A binder for this site faces a mixed chemical problem. The surface is mostly helical, with aromatic and aliphatic side chains lying among polar and charged ones, so covering the greasy parts must not leave a charge badly partnered. The target is 4a-hydroxytetrahydrobiopterin dehydratase from Paraperlucidibaca, and the binder is a nanobody. All structures and binding effects here are computed, not measured in a laboratory.

Target sequence: MNTLWPQWQTRDDGLHIAMGFANFDAVQGFVTELMAWAQRNDHHPEVSFGYAQATVRWFSHDAGAITERDQRAARATQQLMTTWGATVS

Starting nanobody, the first lead: EVQLVESGGGLVQAGGSLRLSCAASGSISGFLRMGWYRQAPGKQRVVVASISSDGSTEYSNSVKGRFTISRDNAKNTVYLQMNSLKPEDTAVYYCWLLDQDLNLYWGQGTQVTVSS

Structure prediction before any mutation:
Amino acid sequence: MNTLWPQWQTRDDGLHIAMGFANFDAVQGFVTELMAWAQRNDHHPEVSFGYAQATVRWFSHDAGAITERDQRAARATQQLMTTWGATVS
Amino acid sequence: EVQLVESGGGLVQAGGSLRLSCAASGSISGFLRMGWYRQAPGKQRVVVASISSDGSTEYSNSVKGRFTISRDNAKNTVYLQMNSLKPEDTAVYYCWLLDQDLNLYWGQGTQVTVSS
């Protein structure tokens, strides 16, 4: 698995990234696949999105910290961003 | 590990057609989506089209109505039928595969050149 992009921001409440999309169809596709991945892996992000943008936050609430599960999830998020043509904000 | 091999690129006159193929091989347990990116000289790679495992398709606005993505259910192969080609379609076209665990695999690329 590839390293995290430098645009991920580490904050007290998790790993954060913001992104833009060409249109809402891309936003919908990205969010839908991200939620499906989250359910399969039993690890769930905070997601906000609008017509052409989204933000994603990964945090391990059971540990009260960023863990390897969050790092793995962030790498998976990057692959979804790539295939939906997202641009990092 | 998954390997992707593109074919079908070449030189074509504006208004012409090409059909790209991408064959996936290796340890293929399944895929979530397969698709195409393209990169024109001096430009960033951009999404062209994708097809989901359930058959749903997505296209960039620049190719809608001219390009069609499809798959061969008997093989792990996707195709990109490119009609009404324009000089701005000139690029290296890369096949990609996203598996169920969100691992992303890339092909080597195939050159498409559309002359005026």

Numbering runs sequentially along each chain, not by an antibody scheme. Mutations are always in the nanobody, whose variable loops are called CDRs.

## Design 1

Problem: What happens when L32K in CDR1 and L98R in CDR3 turn leucines into cations?

Solution: The predicted loss is large. Originally L32 rests against target E33, and L98 against target T83. Lysine might seem a natural partner for that glutamate, but no reliable binding pose emerges. Burying a charge at 98 may be costly.

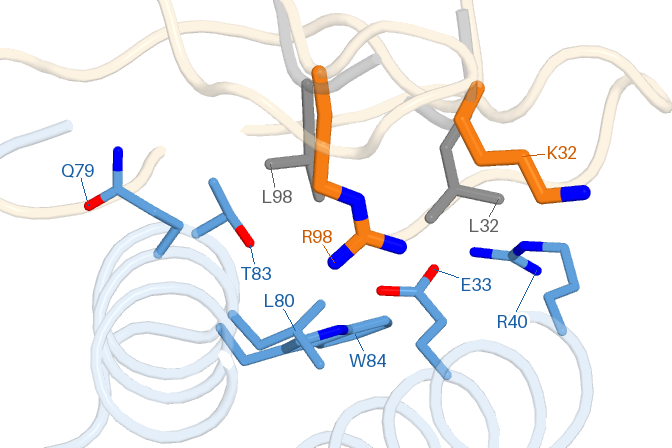
L32K and L98R overlaid on the earlier pose near target E33 and T83, with old side chains gray, new ones orange and target residues blue. These views use one predicted model apiece and draw its polar contacts as dashes; only those that persist from model to model count as bonds in the text.

## Design 2

Problem: How does CDR3 take to the aromatic rings of Q100Y and L102H?

Solution: It underperforms badly in silico. In the current lead, the backbone of Q100 hydrogen-bonds to target R40, while L102 nestles against target W37, A76 and L80. The variant cannot be placed with confidence, perhaps because polar histidine suits that hydrophobic patch poorly.

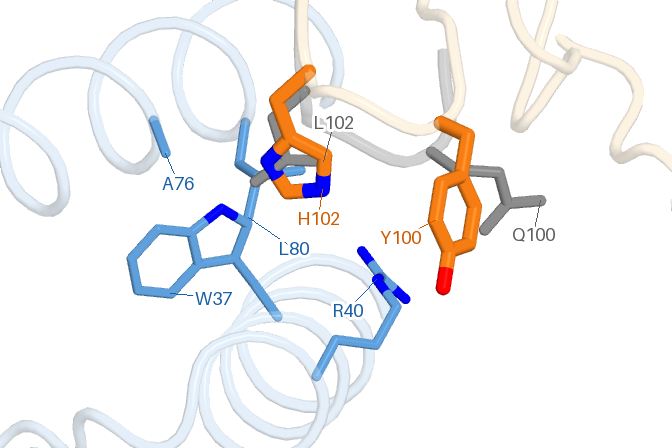
Q100Y and L102H with target W37, R40, A76 and L80.

## Design 3

Problem: What about Q100W and L102N at the same positions?

Solution: This is a clear predicted loss. W100 lies against target R40, but the backbone hydrogen bond is gone. N102 still touches target W37 and A76 and hydrogen-bonds to the A76 backbone, yet misses L80. Binder L32 also leaves target E33. The new contacts apparently fail to repay the old.

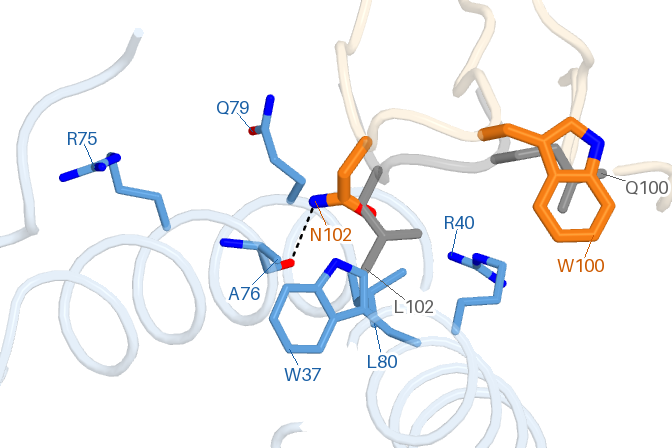
Q100W and L102N with target W37, R40, A76 and L80.

## Design 4

Problem: How does Q100R fare alongside L102G?

Solution: Predicted binding drops sharply, and no pose is dependable. Glycine removes the side chain that covers target W37, A76 and L80, while arginine brings positive charge near target R40. Either could be responsible.

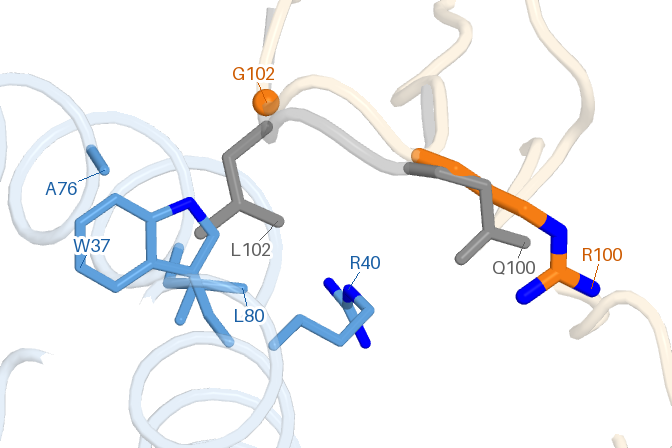
Q100R and L102G overlaid on the earlier pose beside target W37, R40 and L80.

## Design 5

Problem: Can arginine and leucine trade places, through R33L in CDR1 and L102R?

Solution: The swap underperforms heavily in silico and has no settled pose. Binder R33 normally forms a salt bridge with target E33, hydrogen-bonds to T83 and leans on W84. Leucine cannot make those polar bonds, and R102 would carry a charge into the hydrophobic patch.

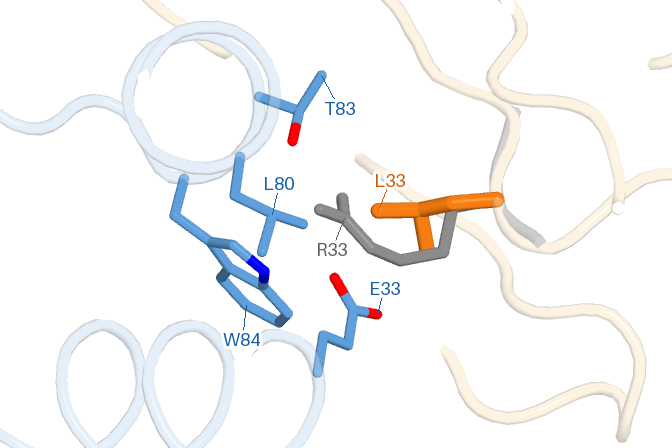
R33L overlaid on the earlier pose near target E33, T83 and W84.

## Design 6

Problem: What follows from R33Y together with W96Q in CDR3?

Solution: A large predicted loss follows, with no trustworthy placement. Tyrosine can hydrogen-bond but lacks arginine's charge for pairing with target E33. Glutamine gives up the broad ring that W96 lays on target T83.

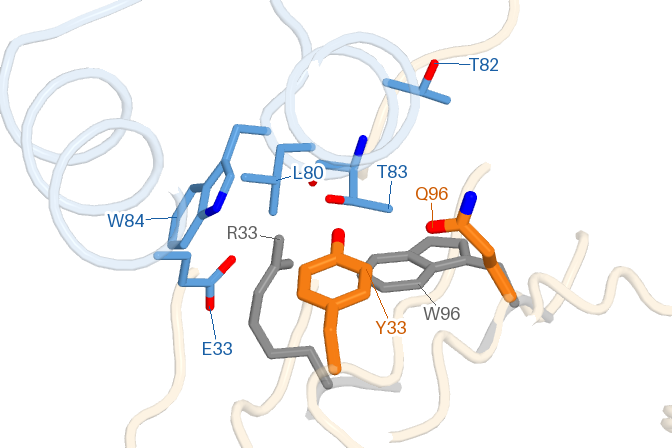
R33Y and W96Q overlaid on the earlier pose near target E33, T83 and W84.

## Design 7

Problem: What do the smaller, branched side chains of L32V and L98T do?

Solution: They bring a steep predicted loss. V32 still meets target E33, but T98 only grazes target T83. Binder R33 loses its packing against target E33 and its hydrogen bond to T83, although Q100 now rests on target R40. Threonine may be too short or too polar here.

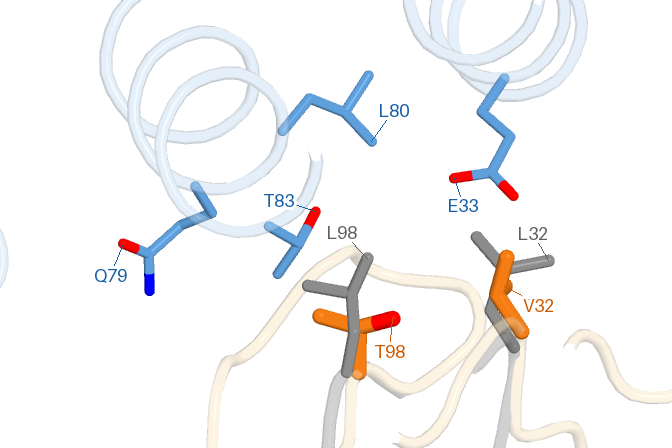
L32V and L98T with target E33, Q79, L80 and T83.

## Design 8

Problem: And if L32V is paired with L102R?

Solution: This design falls far behind in silico, with no credible pose. Since V32 can reach target E33 in design 7, suspicion falls on the arginine replacing leucine against target W37, A76 and L80, though neither mutation is tested alone.

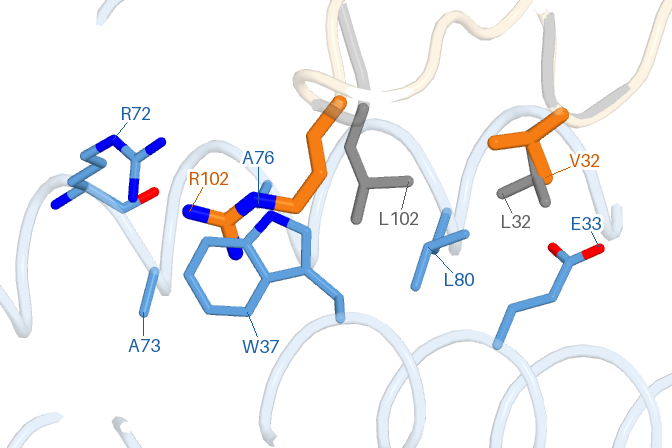
L32V and L102R overlaid on the earlier pose near target E33, W37, A76 and L80.

## Design 9

Problem: What comes of E58T in CDR2 combined with L98F?

Solution: The result is a large predicted loss and an uncertain pose. E58 touches target W84 but sits near the like-charged target D25, so threonine should ease a repulsion. Any relief is hidden, possibly because phenylalanine is too bulky for leucine's place on target T83.

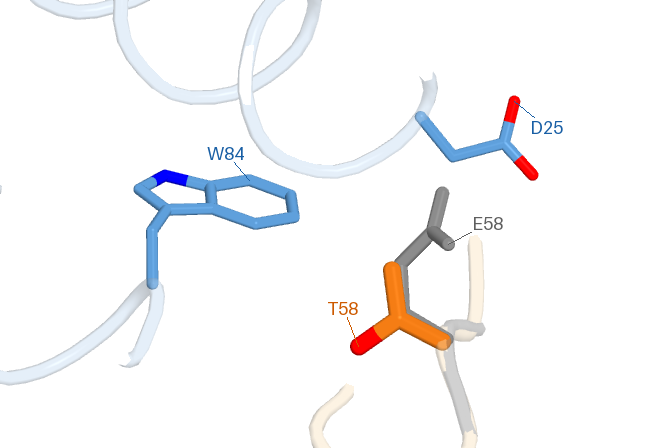
E58T overlaid on the earlier pose beside target D25 and W84.

## Design 10

Problem: How do the short amides of R33N and L98N perform?

Solution: They underperform by a wide margin in silico, and the binder finds no convincing position. Asparagine lacks the charge for a salt bridge to target E33, and offers less nonpolar surface than leucine to target T83.

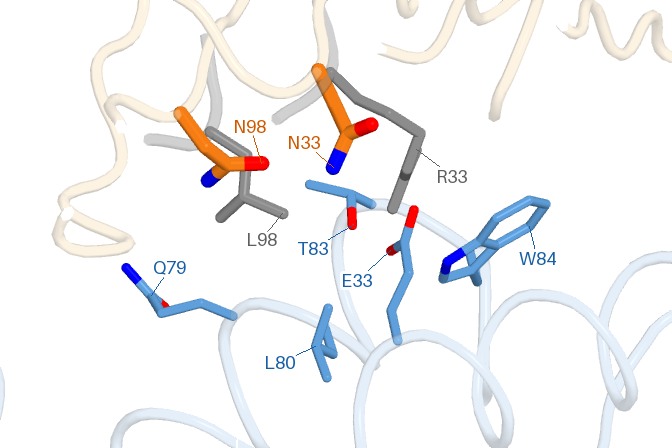
R33N and L98N overlaid on the earlier pose near target E33, T83 and W84.

## Design 11

Problem: What is the effect of E58Y with Q100E?

Solution: The predicted gain is large, and this becomes the current lead. Y58 removes the like charge beside target D25 and packs against target D25, A26 and W84. The framework joins in: binder V47 touches target G85, N61 hydrogen-bonds to target N23, and K64 forms a salt bridge with target D25.

E100 keeps the backbone bond to target R40, whose charge it may complement. Binder R33 retains its salt bridge but loses its packing on target E33 and its bond to T83. The contacts point toward tyrosine, but the mutations share the credit.

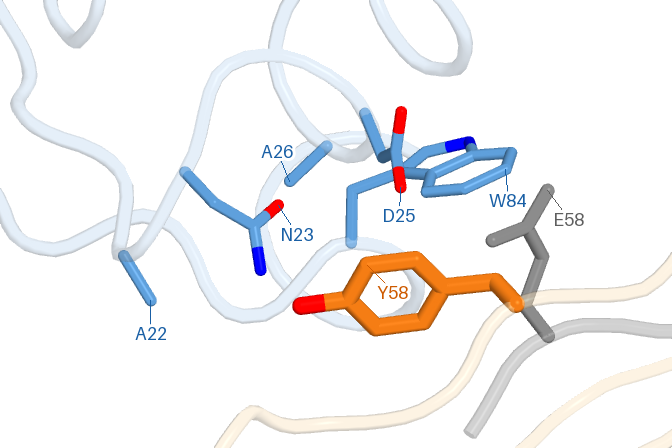
E58Y with target N23, D25, A26 and W84.

## Design 12

Problem: On this new background, what do R33E and L98I do?

Solution: They produce a severe predicted loss. The binder adopts a different pose, leaving target E33, T83 and W84 behind at these positions: its new glutamate touches target L4, and I98 touches target W5. Turning a salt bridge into a pair of like charges plausibly drives the move.

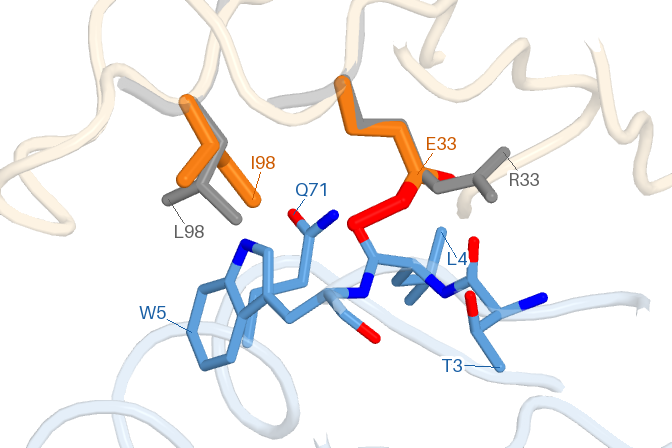
R33E and L98I with target L4 and W5, the old binder overlaid on the new pose.

## Design 13

Problem: What if L98I comes with Y58V instead?

Solution: Predicted binding is essentially unchanged, and the current lead stays. I98 extends beyond target T83 to Q79 and L80. Binder R33 regains its lost contacts, and the backbone of binder D101 bonds to target W37. However, V58 reaches only target W84, and the framework contacts of V47, N61 and K64 vanish. Gains and losses may cancel.

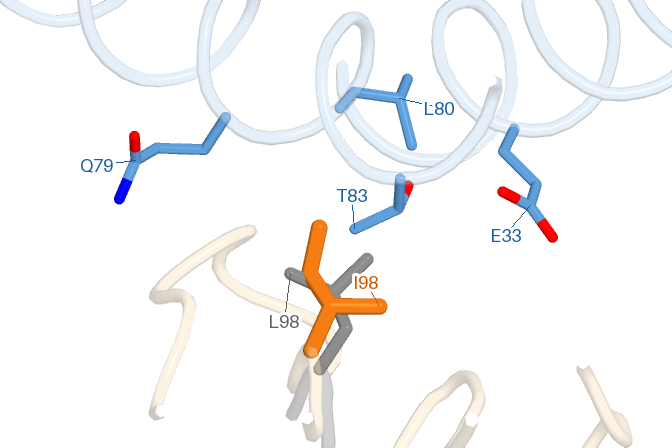
L98I with target Q79, L80 and T83.

## Design 14

Problem: How does R33L fare with L104F in CDR3?

Solution: The pair underperforms markedly in silico, without a reliable pose. Leucine again forfeits the salt bridge to target E33. Phenylalanine may also crowd target T82 and T83, where L104 sits, but its effect cannot be separated.

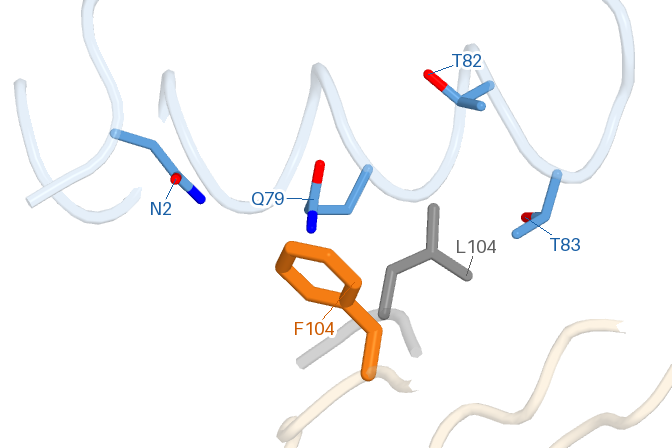
L104F overlaid on the earlier pose near target Q79, T82 and T83.

## Design 15

Problem: What happens with the polar substitutions L32T and L104H?

Solution: A large loss is predicted. T32 still touches target E33. H104 keeps leucine's packing on target T82 and T83, reaches Q79, and hydrogen-bonds to Q79 and T83. Only binder V47's contact with target G85 disappears, so the contacts do not explain the drop. Added hydrogen bonds are no guarantee of a gain.

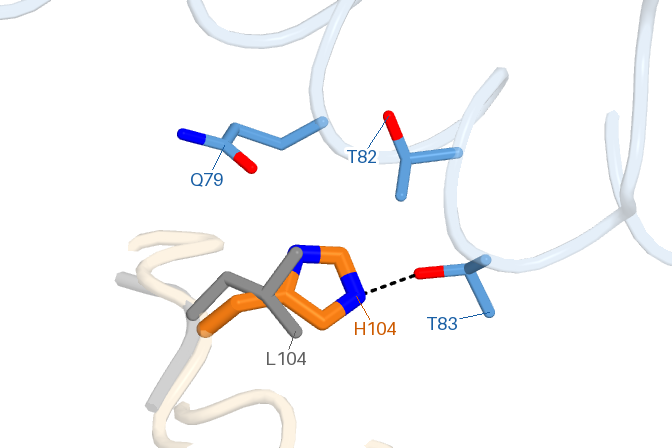
L104H with target Q79, T82 and T83.

## Design 16

Problem: What does L98I do when its companion is S29A in CDR1?

Solution: This design clearly outperforms in silico and becomes the current lead. Neither serine nor alanine at 29 makes a lasting target contact. I98 again spreads from target T83 to Q79 and L80, now with Y58 retained. Isoleucine's branching probably fits this helix better, though an indirect effect of A29 remains possible.

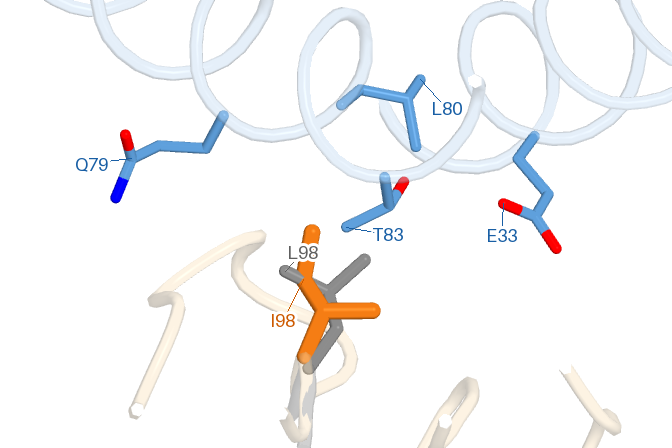
L98I beside target E33, Q79, L80 and T83.

## Design 17

Problem: Where do the reversion Y58E and the mutation L102F leave us?

Solution: They leave a large predicted loss and no dependable pose. Glutamate gives up tyrosine's packing and returns negative charge to the vicinity of target D25. Phenylalanine is hydrophobic, but may be the wrong shape for target W37, A76 and L80.

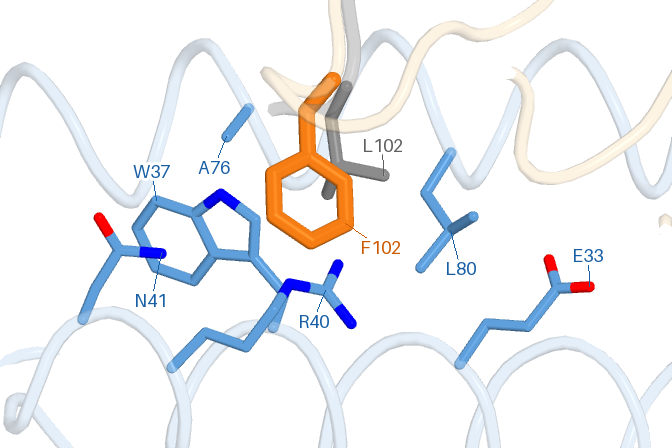
L102F overlaid on the earlier pose near target W37, A76 and L80.

## Design 18

Problem: How does CDR3 respond to W96H and L102Q?

Solution: It underperforms drastically in silico, and its placement is unresolved. Histidine offers target T83 a smaller ring than tryptophan, and glutamine presents an amide to target W37, A76 and L80. Both plausibly weaken nonpolar packing.

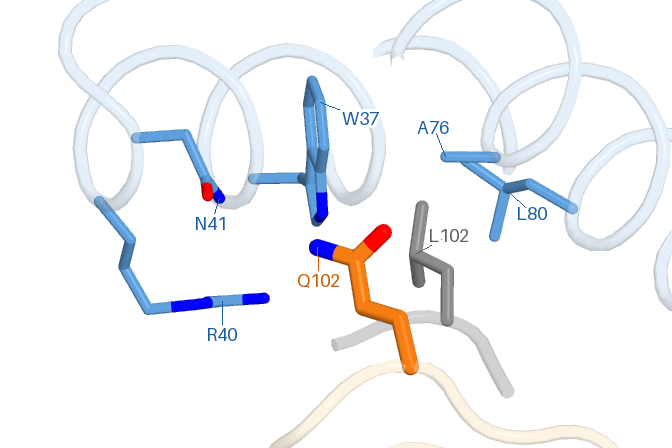
L102Q overlaid on the earlier pose near target W37, A76 and L80.

## Design 19

Problem: What results from trimming side chains with R33V and I98G?

Solution: A clear predicted loss results, and the pose shifts. V33 rests on target T83 in place of arginine's contacts with E33 and W84, while G98 scarcely brushes target Q79. Binder S50 gains packing and a hydrogen bond at target T83, and W96 reaches target T82. Meanwhile binder L32, Y58 and N61 lose target E33, D25 and N23, respectively. The binder seems to slide as it loses support.

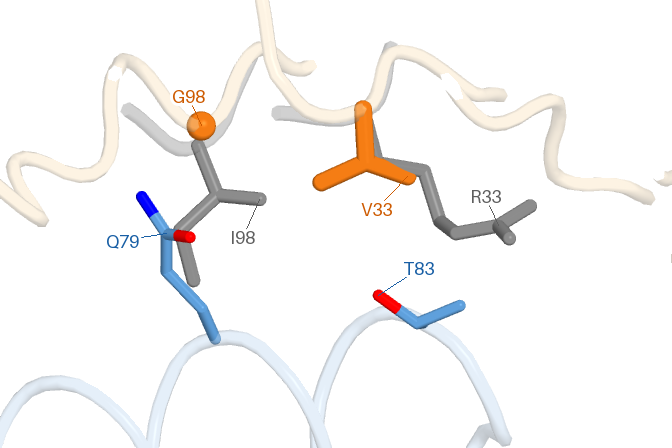
R33V and I98G with target Q79 and T83, the old binder overlaid on the new pose.

## The final lead

Design 16 is the best overall, carrying S29A, E58Y, L98I and Q100E. It far outperforms the starting nanobody in silico, and its interface is confidently modelled.

Final sequence: EVQLVESGGGLVQAGGSLRLSCAASGSIAGFLRMGWYRQAPGKQRVVVASISSDGSTYYSNSVKGRFTISRDNAKNTVYLQMNSLKPEDTAVYYCWLIDEDLNLYWGQGTQVTVSS

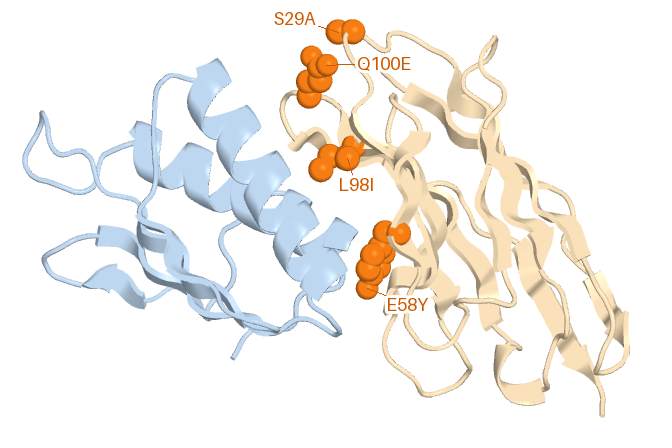
The final complex, with the target pale blue, the binder pale orange and the side chains that differ from the start as orange spheres.

## What this target wants

The predictions favor broad, largely nonpolar cover of the target helix bearing Q79, L80, T82 and T83. Binder W96, I98 and L104 supply it, supported at target T82 by framework Y37 and W106. Leucine at 102 suits target W37, A76 and L80, and every design replacing it loses ground.

Around this core, the models favor arginine at 33 for target E33 and W84, with L32 alongside. They favor tyrosine at 58 against target D25, A26 and W84, accompanied by framework contacts from V47, N61 and K64. Position 100 holds target R40 through its backbone, with glutamate in the best design.

Avoid acidic binder residues facing target D25 or E33, and polar, charged, tiny or aromatic replacements at 98 and 102. Because every design changes a pair of positions, these preferences are inferences from the overall pattern.